# A nanobody against a Flavonifractor RNA-binding protein

The target, an RNA-binding protein from Flavonifractor or possibly one domain of it: MGCACAQIVRSLAGHDRGGLFCVLDTDGPYLLLCDGKRRKLENPKRKKAVHTAPAGDFQHPVLDQLRTGGNLSNRDIRRALAAFRAEELRRV

The starting nanobody: QLQLVESGGGLVQAGGSMRLSCAASRNIFLYSMGWHRQAPGKQRELVAKIILSIPYYADSVKGRFTISRDNTKNTVYLQMNSLKVEDTAVYYCAARQLLSTEYYWGQGTQVTVSS

Folding the sequences together gives this model.
Amino acid sequence: MGCACAQIVRSLAGHDRGGLFCVLDTDGPYLLLCDGKRRKLENPKRKKAVHTAPAGDFQHPVLDQLRTGGNLSNRDIRRALAAFRAEELRRV
Amino acid sequence: QLQLVESGGGLVQAGGSMRLSCAASRNIFLYSMGWHRQAPGKQRELVAKIILSIPYYADSVKGRFTISRDNTKNTVYLQMNSLKVEDTAVYYCAARQLLSTEYYWGQGTQVTVSS
């Protein structure tokens, strides 16, 4: 059974509180996170999952590359996060 | 499917060094890569893994072994220094797609450390 975690989370604690991140992988109680700029794919942030809040069931097709082993760039990460922020702005 | 081929094993005297290589049949950028070992009569154990740029080591090898990856060559390395007789084992390359629980394994390469 593969991982069923959210693609995007918001930090709830620490210096990056309020920041948005894509979930790259899980490692026990930790998530490996990147935002494609301060924390790039090549050097993800390791953060306890309990210090994050999932972005509900928001999904972006480009992030499916994580599960297929395809190509994924820092620009793709930034694009997915921008899409989430646009969706947040549309809420009533 | 992902295929893994180990190389670089052999016979080495205690205190010596050896580098193992693992060539992957496709791009490994979004894979967790690792080395496990199995000594005769013992269970296979994790030696080191690297998730993206972040390495992790078993306590028994910390400070002596270094895992690294070259994504442009689809290759993972294990540099083994200060080798001990107890490091003698078959070393296996392992790969797991990020966010997956499925592992791919190489055929293994024998490392023998003589006193």
């Amino acid at each position: 059974m593969g991982c069923a975690c959210a693609q995007i989370v918001r930090s709830l604690a620490g210096h990056d509180r309020g920041g948005l991140f894509c979930v790259l992988d899980t490692d026990g109680p930790y998530l490996l996170l990147c935002d494609g700029k301060r924390r790039k794919l090549e050097n993800p942030k390791r953060k306890k999952a309990v210090h994050t809040a999932p972005a509900g069931d928001f999904q972006h097709p480009v992030l499916d590359q994580l599960r297929t082993g395809g190509n994924l760039s820092n620009r793709d990460i930034r694009r997915a996060l921008a899409a989430f922020r646009a969706e947040e702005l549309r809420r009533v | 499917q992902l295929q893994l081929v180990e190389s670089g094993g052999g016979l080495v005297q205690a205190g010596g060094s050896m580098r193992l290589s693992c060539a992957a049949s496709r791009n490994i950028f979004l894979y967790s890569m690792g080395w496990h070992r199995q000594a005769p009569g013992k269970q296979r154990e994790l030696v080191a893994k690297i998730i993206l740029s972040i390495p992790y080591y078993a306590d028994s090898v910390k400070g002596r072994f270094t895992i690294s990856r070259d994504n442009t060559k689809n290759t993972v390395y294990l540099q083994m220094n200060s080798l001990k007789v107890e490091d003698t084992a078959v070393y296996y390359c392992a790969a797991r797609q990020l966010l997956s629980t499925e592992y791919y394994w190489g055929q293994g390469t024998q490392v023998t450390v003589s006193s």

Numbering is sequential along each chain and follows no antibody scheme. The site combines the target's strand residues L24, D25, D27 and L32, a loop carrying L41, E42 and P44, and a helix bearing L66. The binder's CDR1 touches target L41 and L66, CDR2 spans from target D27 to P44, and CDR3 lies against target L24, D25 and L66.

Structures and effects on binding are all computational predictions, and none is measured. Each mutant is built on the current lead, the best design so far, and compared with it.

## CDR3 and target D25

Y56->S + L99->G changes a CDR2 tyrosine with no steady partner and a CDR3 leucine that rests on target C3, L24, D25 and L66, its backbone hydrogen-bonded to C3 and D25. The modelled interface deteriorates, and the starting design remains the lead. The mutant cannot be placed reliably. Glycine removes the leucine's packing surface and loosens the backbone, a plausible cause, though the serine may contribute.

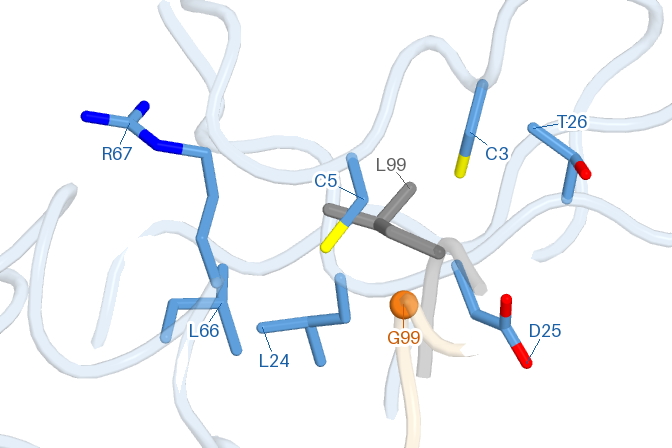
L99->G, with the old side chain gray, the new residue orange, and target residues including C3, L24, D25 and L66 blue. In every panel, a dashed line is a polar contact in that particular model; the text goes by what most predictions agree on, which may be fewer bonds.

R26->Y + R96->T replaces CDR1's R26, which grazes target T68 and G69, and CDR3's R96, which forms a salt bridge with target D25. A large deterioration of the modelled interface follows, with no dependable binding geometry. Threonine cannot supply the charge that pairs with the aspartate, but the two replacements are not separated.

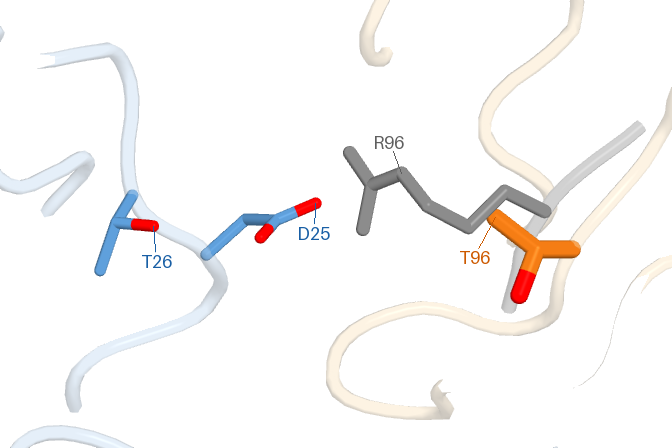
R96->T beside target D25 and T26.

## The P44 loop and the L66 patch

L52->F enlarges a CDR2 leucine that sits against target P44. Here the modelled interface deteriorates. No trustworthy contacts emerge; perhaps a rigid ring fits this loop poorly.

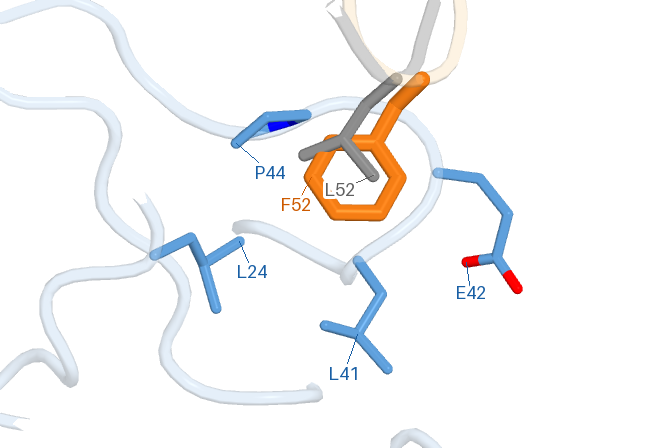
L52->F near target L24, L41, E42 and P44.

L30->F makes the same exchange in CDR1, where the leucine touches target L66. The modelled interface improves, and this mutant becomes the current lead. F30 keeps target L66 and reaches N71 and L72, suggesting that the ring covers surface that leucine leaves open. Elsewhere, binder I51 gains packing against target D25 and D27, and binder Y56 hydrogen-bonds to target R46.

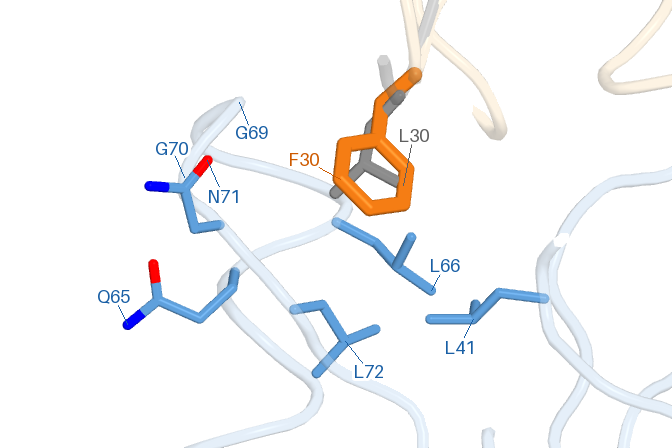
L30->F among target L41, L66, N71 and L72.

## Along CDR3

L99->F alters the leucine that now nestles among target L24, D25, L66 and R67, with a backbone hydrogen bond to D25. The modelled interface deteriorates sharply. The binder's position becomes uncertain, possibly because the space between strand and helix suits leucine's shape and cannot take a broad ring.

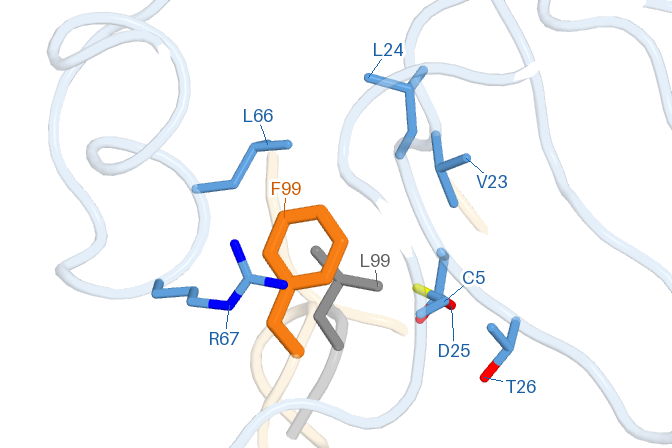
L99->F laid onto the lead's pose, with target L24, D25, L66 and R67.

T101->D puts a negative charge on a CDR3 position with no lasting target contact. The modelled interface is essentially unchanged, and the lead keeps T101. The aspartate also finds no partner, which probably explains the tolerance. Binder Y56 loses its contacts with target R46, apparently at little cost.

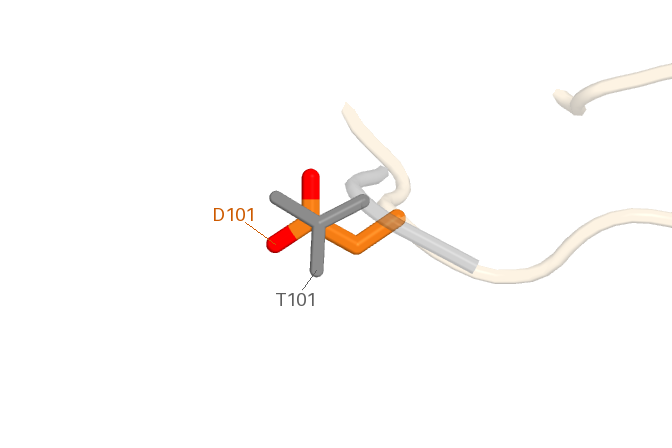
T101->D, with no target residue near enough to draw.

## The target's E42 and L72 loops

S53->Q lengthens a CDR2 serine that hydrogen-bonds to the backbone of target E42. With glutamine, the modelled interface deteriorates. Q53 leans on that glutamate without making the bond, so its polar end may overshoot the spot that serine reaches.

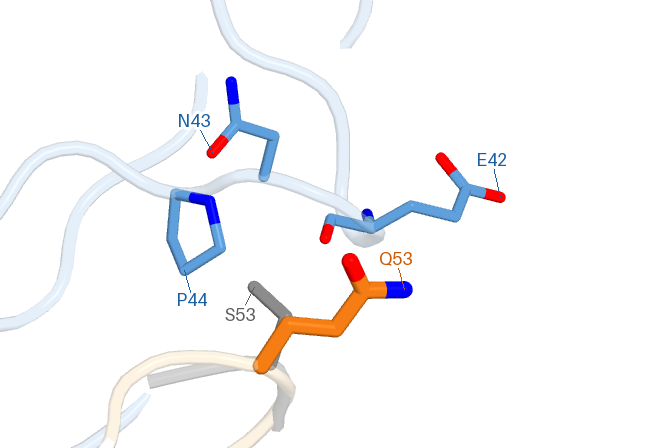
S53->Q beside target E42, N43 and P44.

F30->Y + S53->A adds a hydroxyl to the ring lying on target L66, N71 and L72, and removes one from the serine bonded to target E42. The modelled interface deteriorates greatly, leaving no reliable arrangement to inspect. A more polar ring, a missing hydrogen bond or both could be responsible.

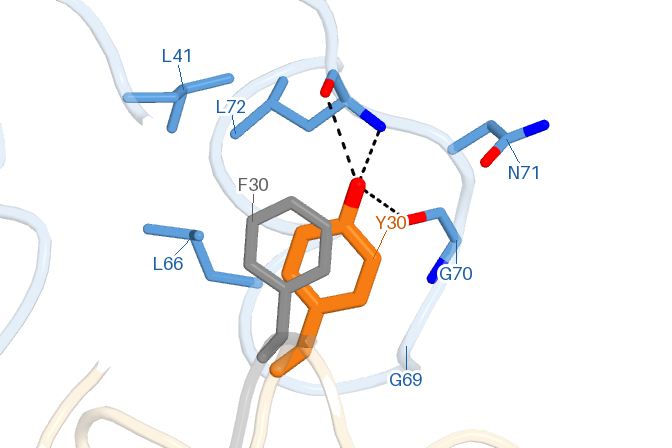
F30->Y near target L41, L66, N71 and L72.

F30->L + Q97->R returns that ring to leucine and replaces a CDR3 glutamine bonded to the backbone of target L66 and R67. This pair makes the modelled interface deteriorate. L30 reaches only target L66, while R97 bonds to the backbone of target R67 and touches T68. Binder Y56 loses its bond to target R46. Giving up the ring's coverage is a likely cost, and arginine's own effect is unresolved.

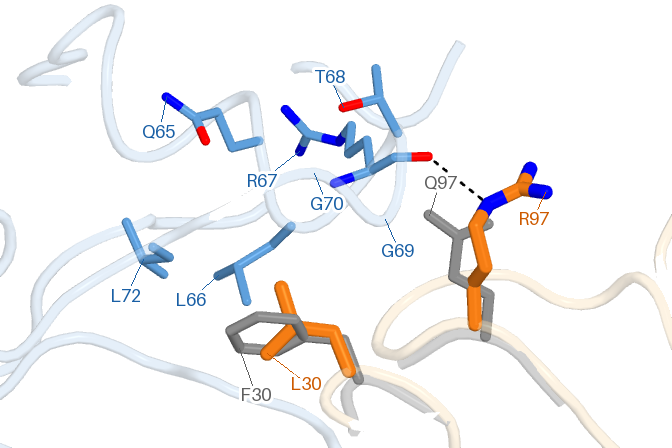
F30->L + Q97->R with target L66, R67, T68 and L72.

## The strand at L24 and D25

L98->F enlarges a CDR3 leucine lying against target D25. Again the modelled interface deteriorates. F98 adds target L24, but binder I51 loses target D25 and binder L52 loses target L24. The ring seems to win its contact at CDR2's expense.

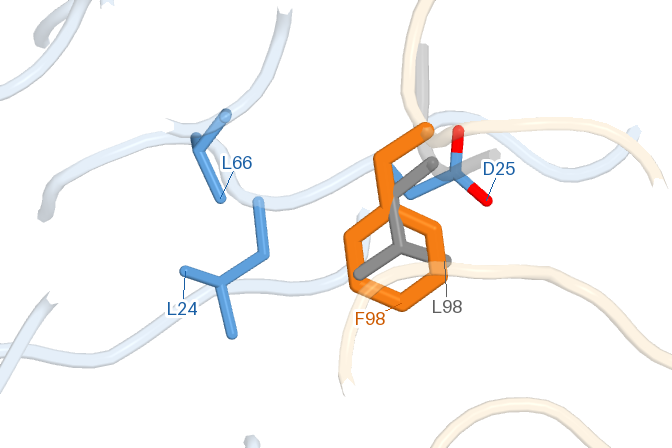
L98->F beside target L24, D25 and L66.

S53->R + L98->I changes both the serine bonded to target E42 and the leucine on target D25. The deterioration in the modelled interface is large, and no clear docking emerges. Arginine may be too long for the serine's place, and isoleucine's branch near the backbone may disturb CDR3; neither is tested alone.

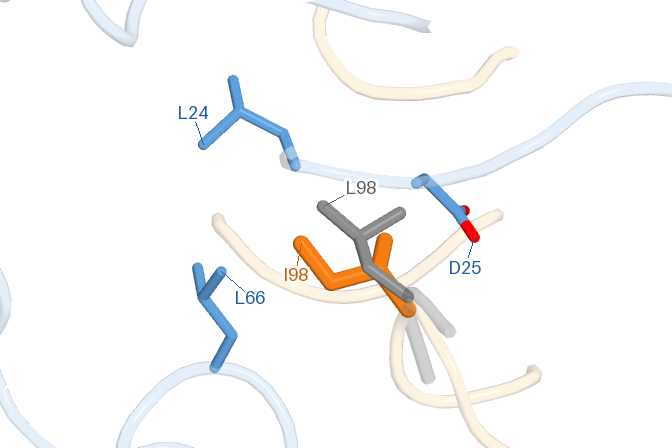
L98->I beside target L24, D25 and L66.

## Across the hydrophobic contacts

F30->V shrinks the side chain covering target L66, N71 and L72. The modelled interface deteriorates severely. With no credible placement to examine, the natural inference is that valine is too short to span this patch.

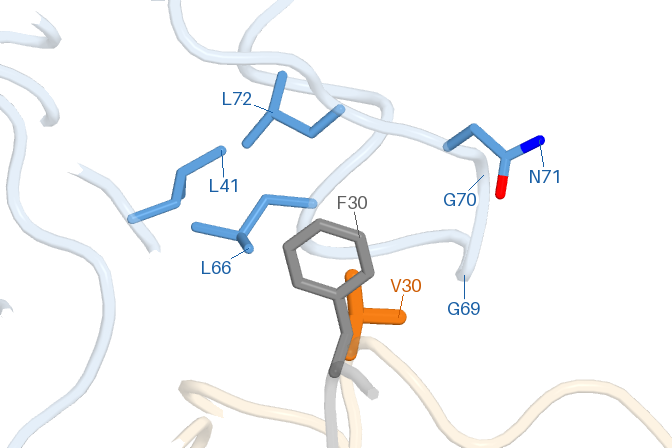
F30->V near target L41, L66, N71 and L72.

K49->Y + L99->H replaces the CDR2 lysine salt-bridged to target D27 and the leucine among target L24, D25, L66 and R67. Together they cause a steep deterioration of the modelled interface, and the binder's orientation is unresolved. Losing the charge pair could matter, as could putting a polar ring in the leucine's place.

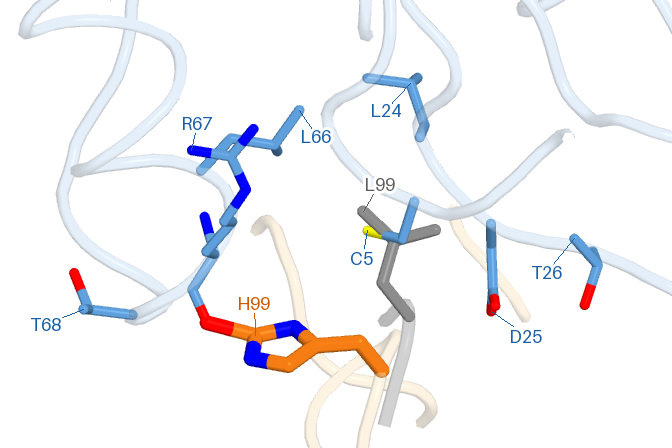
L99->H among target L24, D25, L66 and R67.

L52->I moves the branch point of a side chain now touching target L24 and P44. The modelled interface improves, so I52 joins F30 in the current lead. Isoleucine keeps target P44 and trades L24 for E42. Binder F29 also gains target E42, and binder I54 gains target L32. A compact, differently branched side chain may seat CDR2 better than either leucine or phenylalanine.

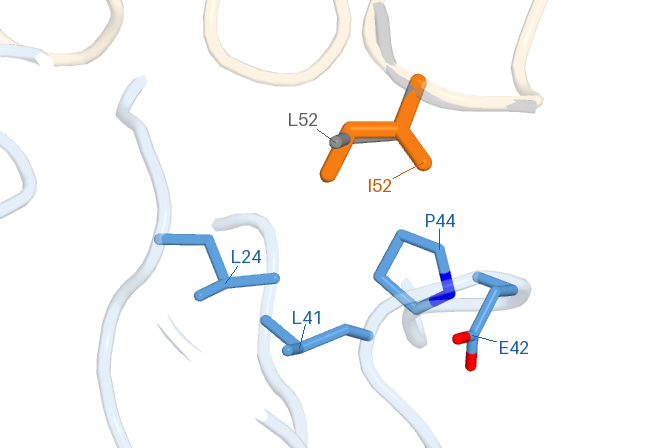
L52->I near target L24, L41, E42 and P44.

F30->Y, now on its own, modifies the ring on target L66, N71 and L72. The modelled interface deteriorates. Tyrosine retains those partners, adds target G70 and hydrogen-bonds to the backbone of target L72, while binder F29 loses target E42. These contacts do not readily explain the result, although accommodating the hydroxyl may shift CDR1.

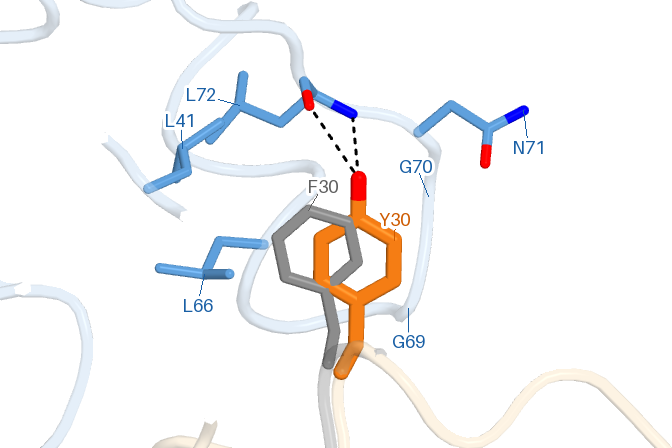
F30->Y among target L66, G70, N71 and L72.

L98->E puts an acid in place of the leucine resting on target D25. The modelled interface deteriorates drastically. No convincing complex is predicted, consistent with repulsion between neighbouring carboxylates and the loss of nonpolar packing.

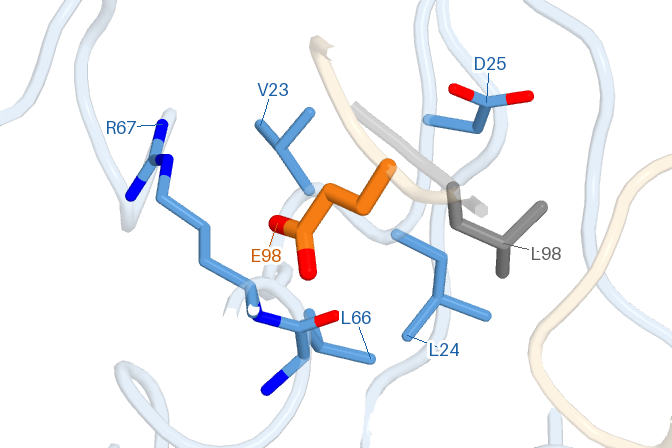
L98->E laid onto the lead's pose, with target L24, D25 and L66.

## The L32 surface and the G69–G70 backbone

I54->F + Q97->R changes a CDR2 isoleucine on target L32, P44 and R46, and the glutamine bonded to the backbone of target L66 and R67. The modelled interface improves, and both replacements enter the current lead. F54 keeps the same partners. R97 bonds to the backbone of target L66, G69 and G70 and lies against G69, while binder S53 loses its bond to target E42. The ring may cover its patch more fully, and arginine's reach may suit the exposed backbone of a glycine loop. Neither can take sole credit, since arginine's earlier appearance is also in a pair.

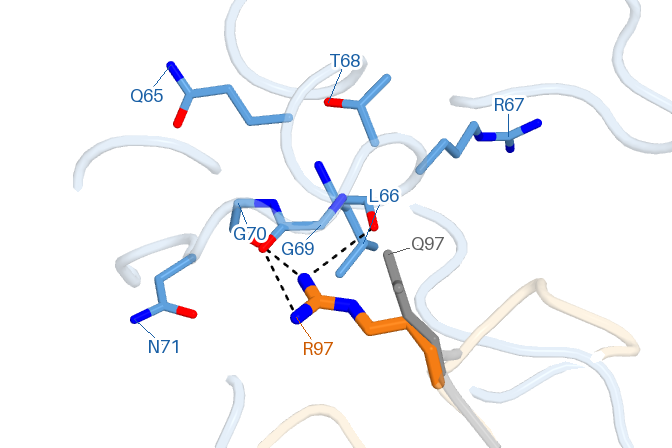
Q97->R beside target L66, R67, G69 and G70.

F30->N substitutes a small amide for the ring, which now contacts target L41, L66, N71 and L72. The modelled interface deteriorates heavily. N30 touches target L66 and G69 and bonds to the G70 backbone. Binder R97 shifts from target G69 to R67, binder F29 loses target E42, and binder I52 gains target L24. The new hydrogen bonds probably cannot repay the lost hydrophobic packing.

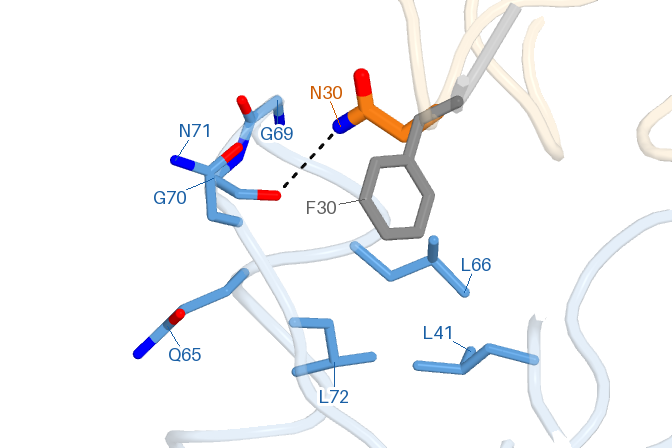
F30->N among target L41, L66, G69, G70 and L72.

## The whole interface

The best design carries L30->F + L52->I + I54->F + Q97->R. Its modelled interface improves greatly on the starting one and is predicted with moderate confidence.

Its sequence: QLQLVESGGGLVQAGGSMRLSCAASRNIFFYSMGWHRQAPGKQRELVAKIIISFPYYADSVKGRFTISRDNTKNTVYLQMNSLKVEDTAVYYCAARRLLSTEYYWGQGTQVTVSS

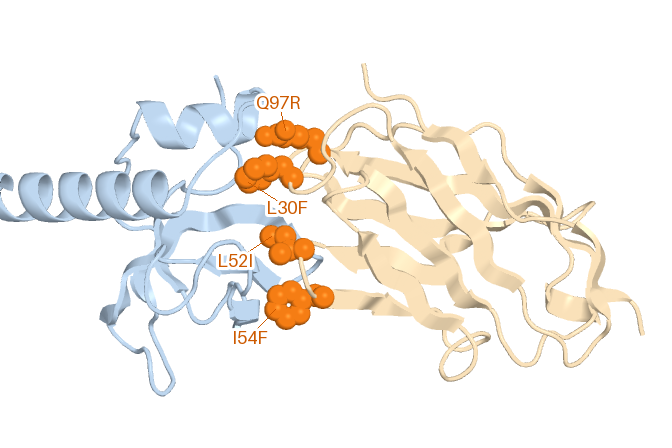
The final complex, with the target pale blue, the binder pale orange and side chains that differ from the start as orange spheres.

Against this target, the predictions favor closely fitted hydrophobic side chains. In CDR1, F29 lies on target L41 and E42, and phenylalanine is the best residue tried at 30, covering target L41, L66, N71 and L72. In CDR2, I51, I52 and F54 cover the surface around target L32 and P44. In CDR3, leucines are preferred at 98 and 99, against the target's D25 strand.

The favored polar contacts are salt bridges from binder K49 and R96 to target D27 and D25, respectively, and hydrogen bonds from binder R97 to the target backbone. Support for these residues, as for F54, comes only from modelled contacts and paired replacements.

The predictions argue against smaller or more polar residues at binder position 30, phenylalanine at 52, rings at 98 or 99, long side chains at 53, and an acid facing target D25.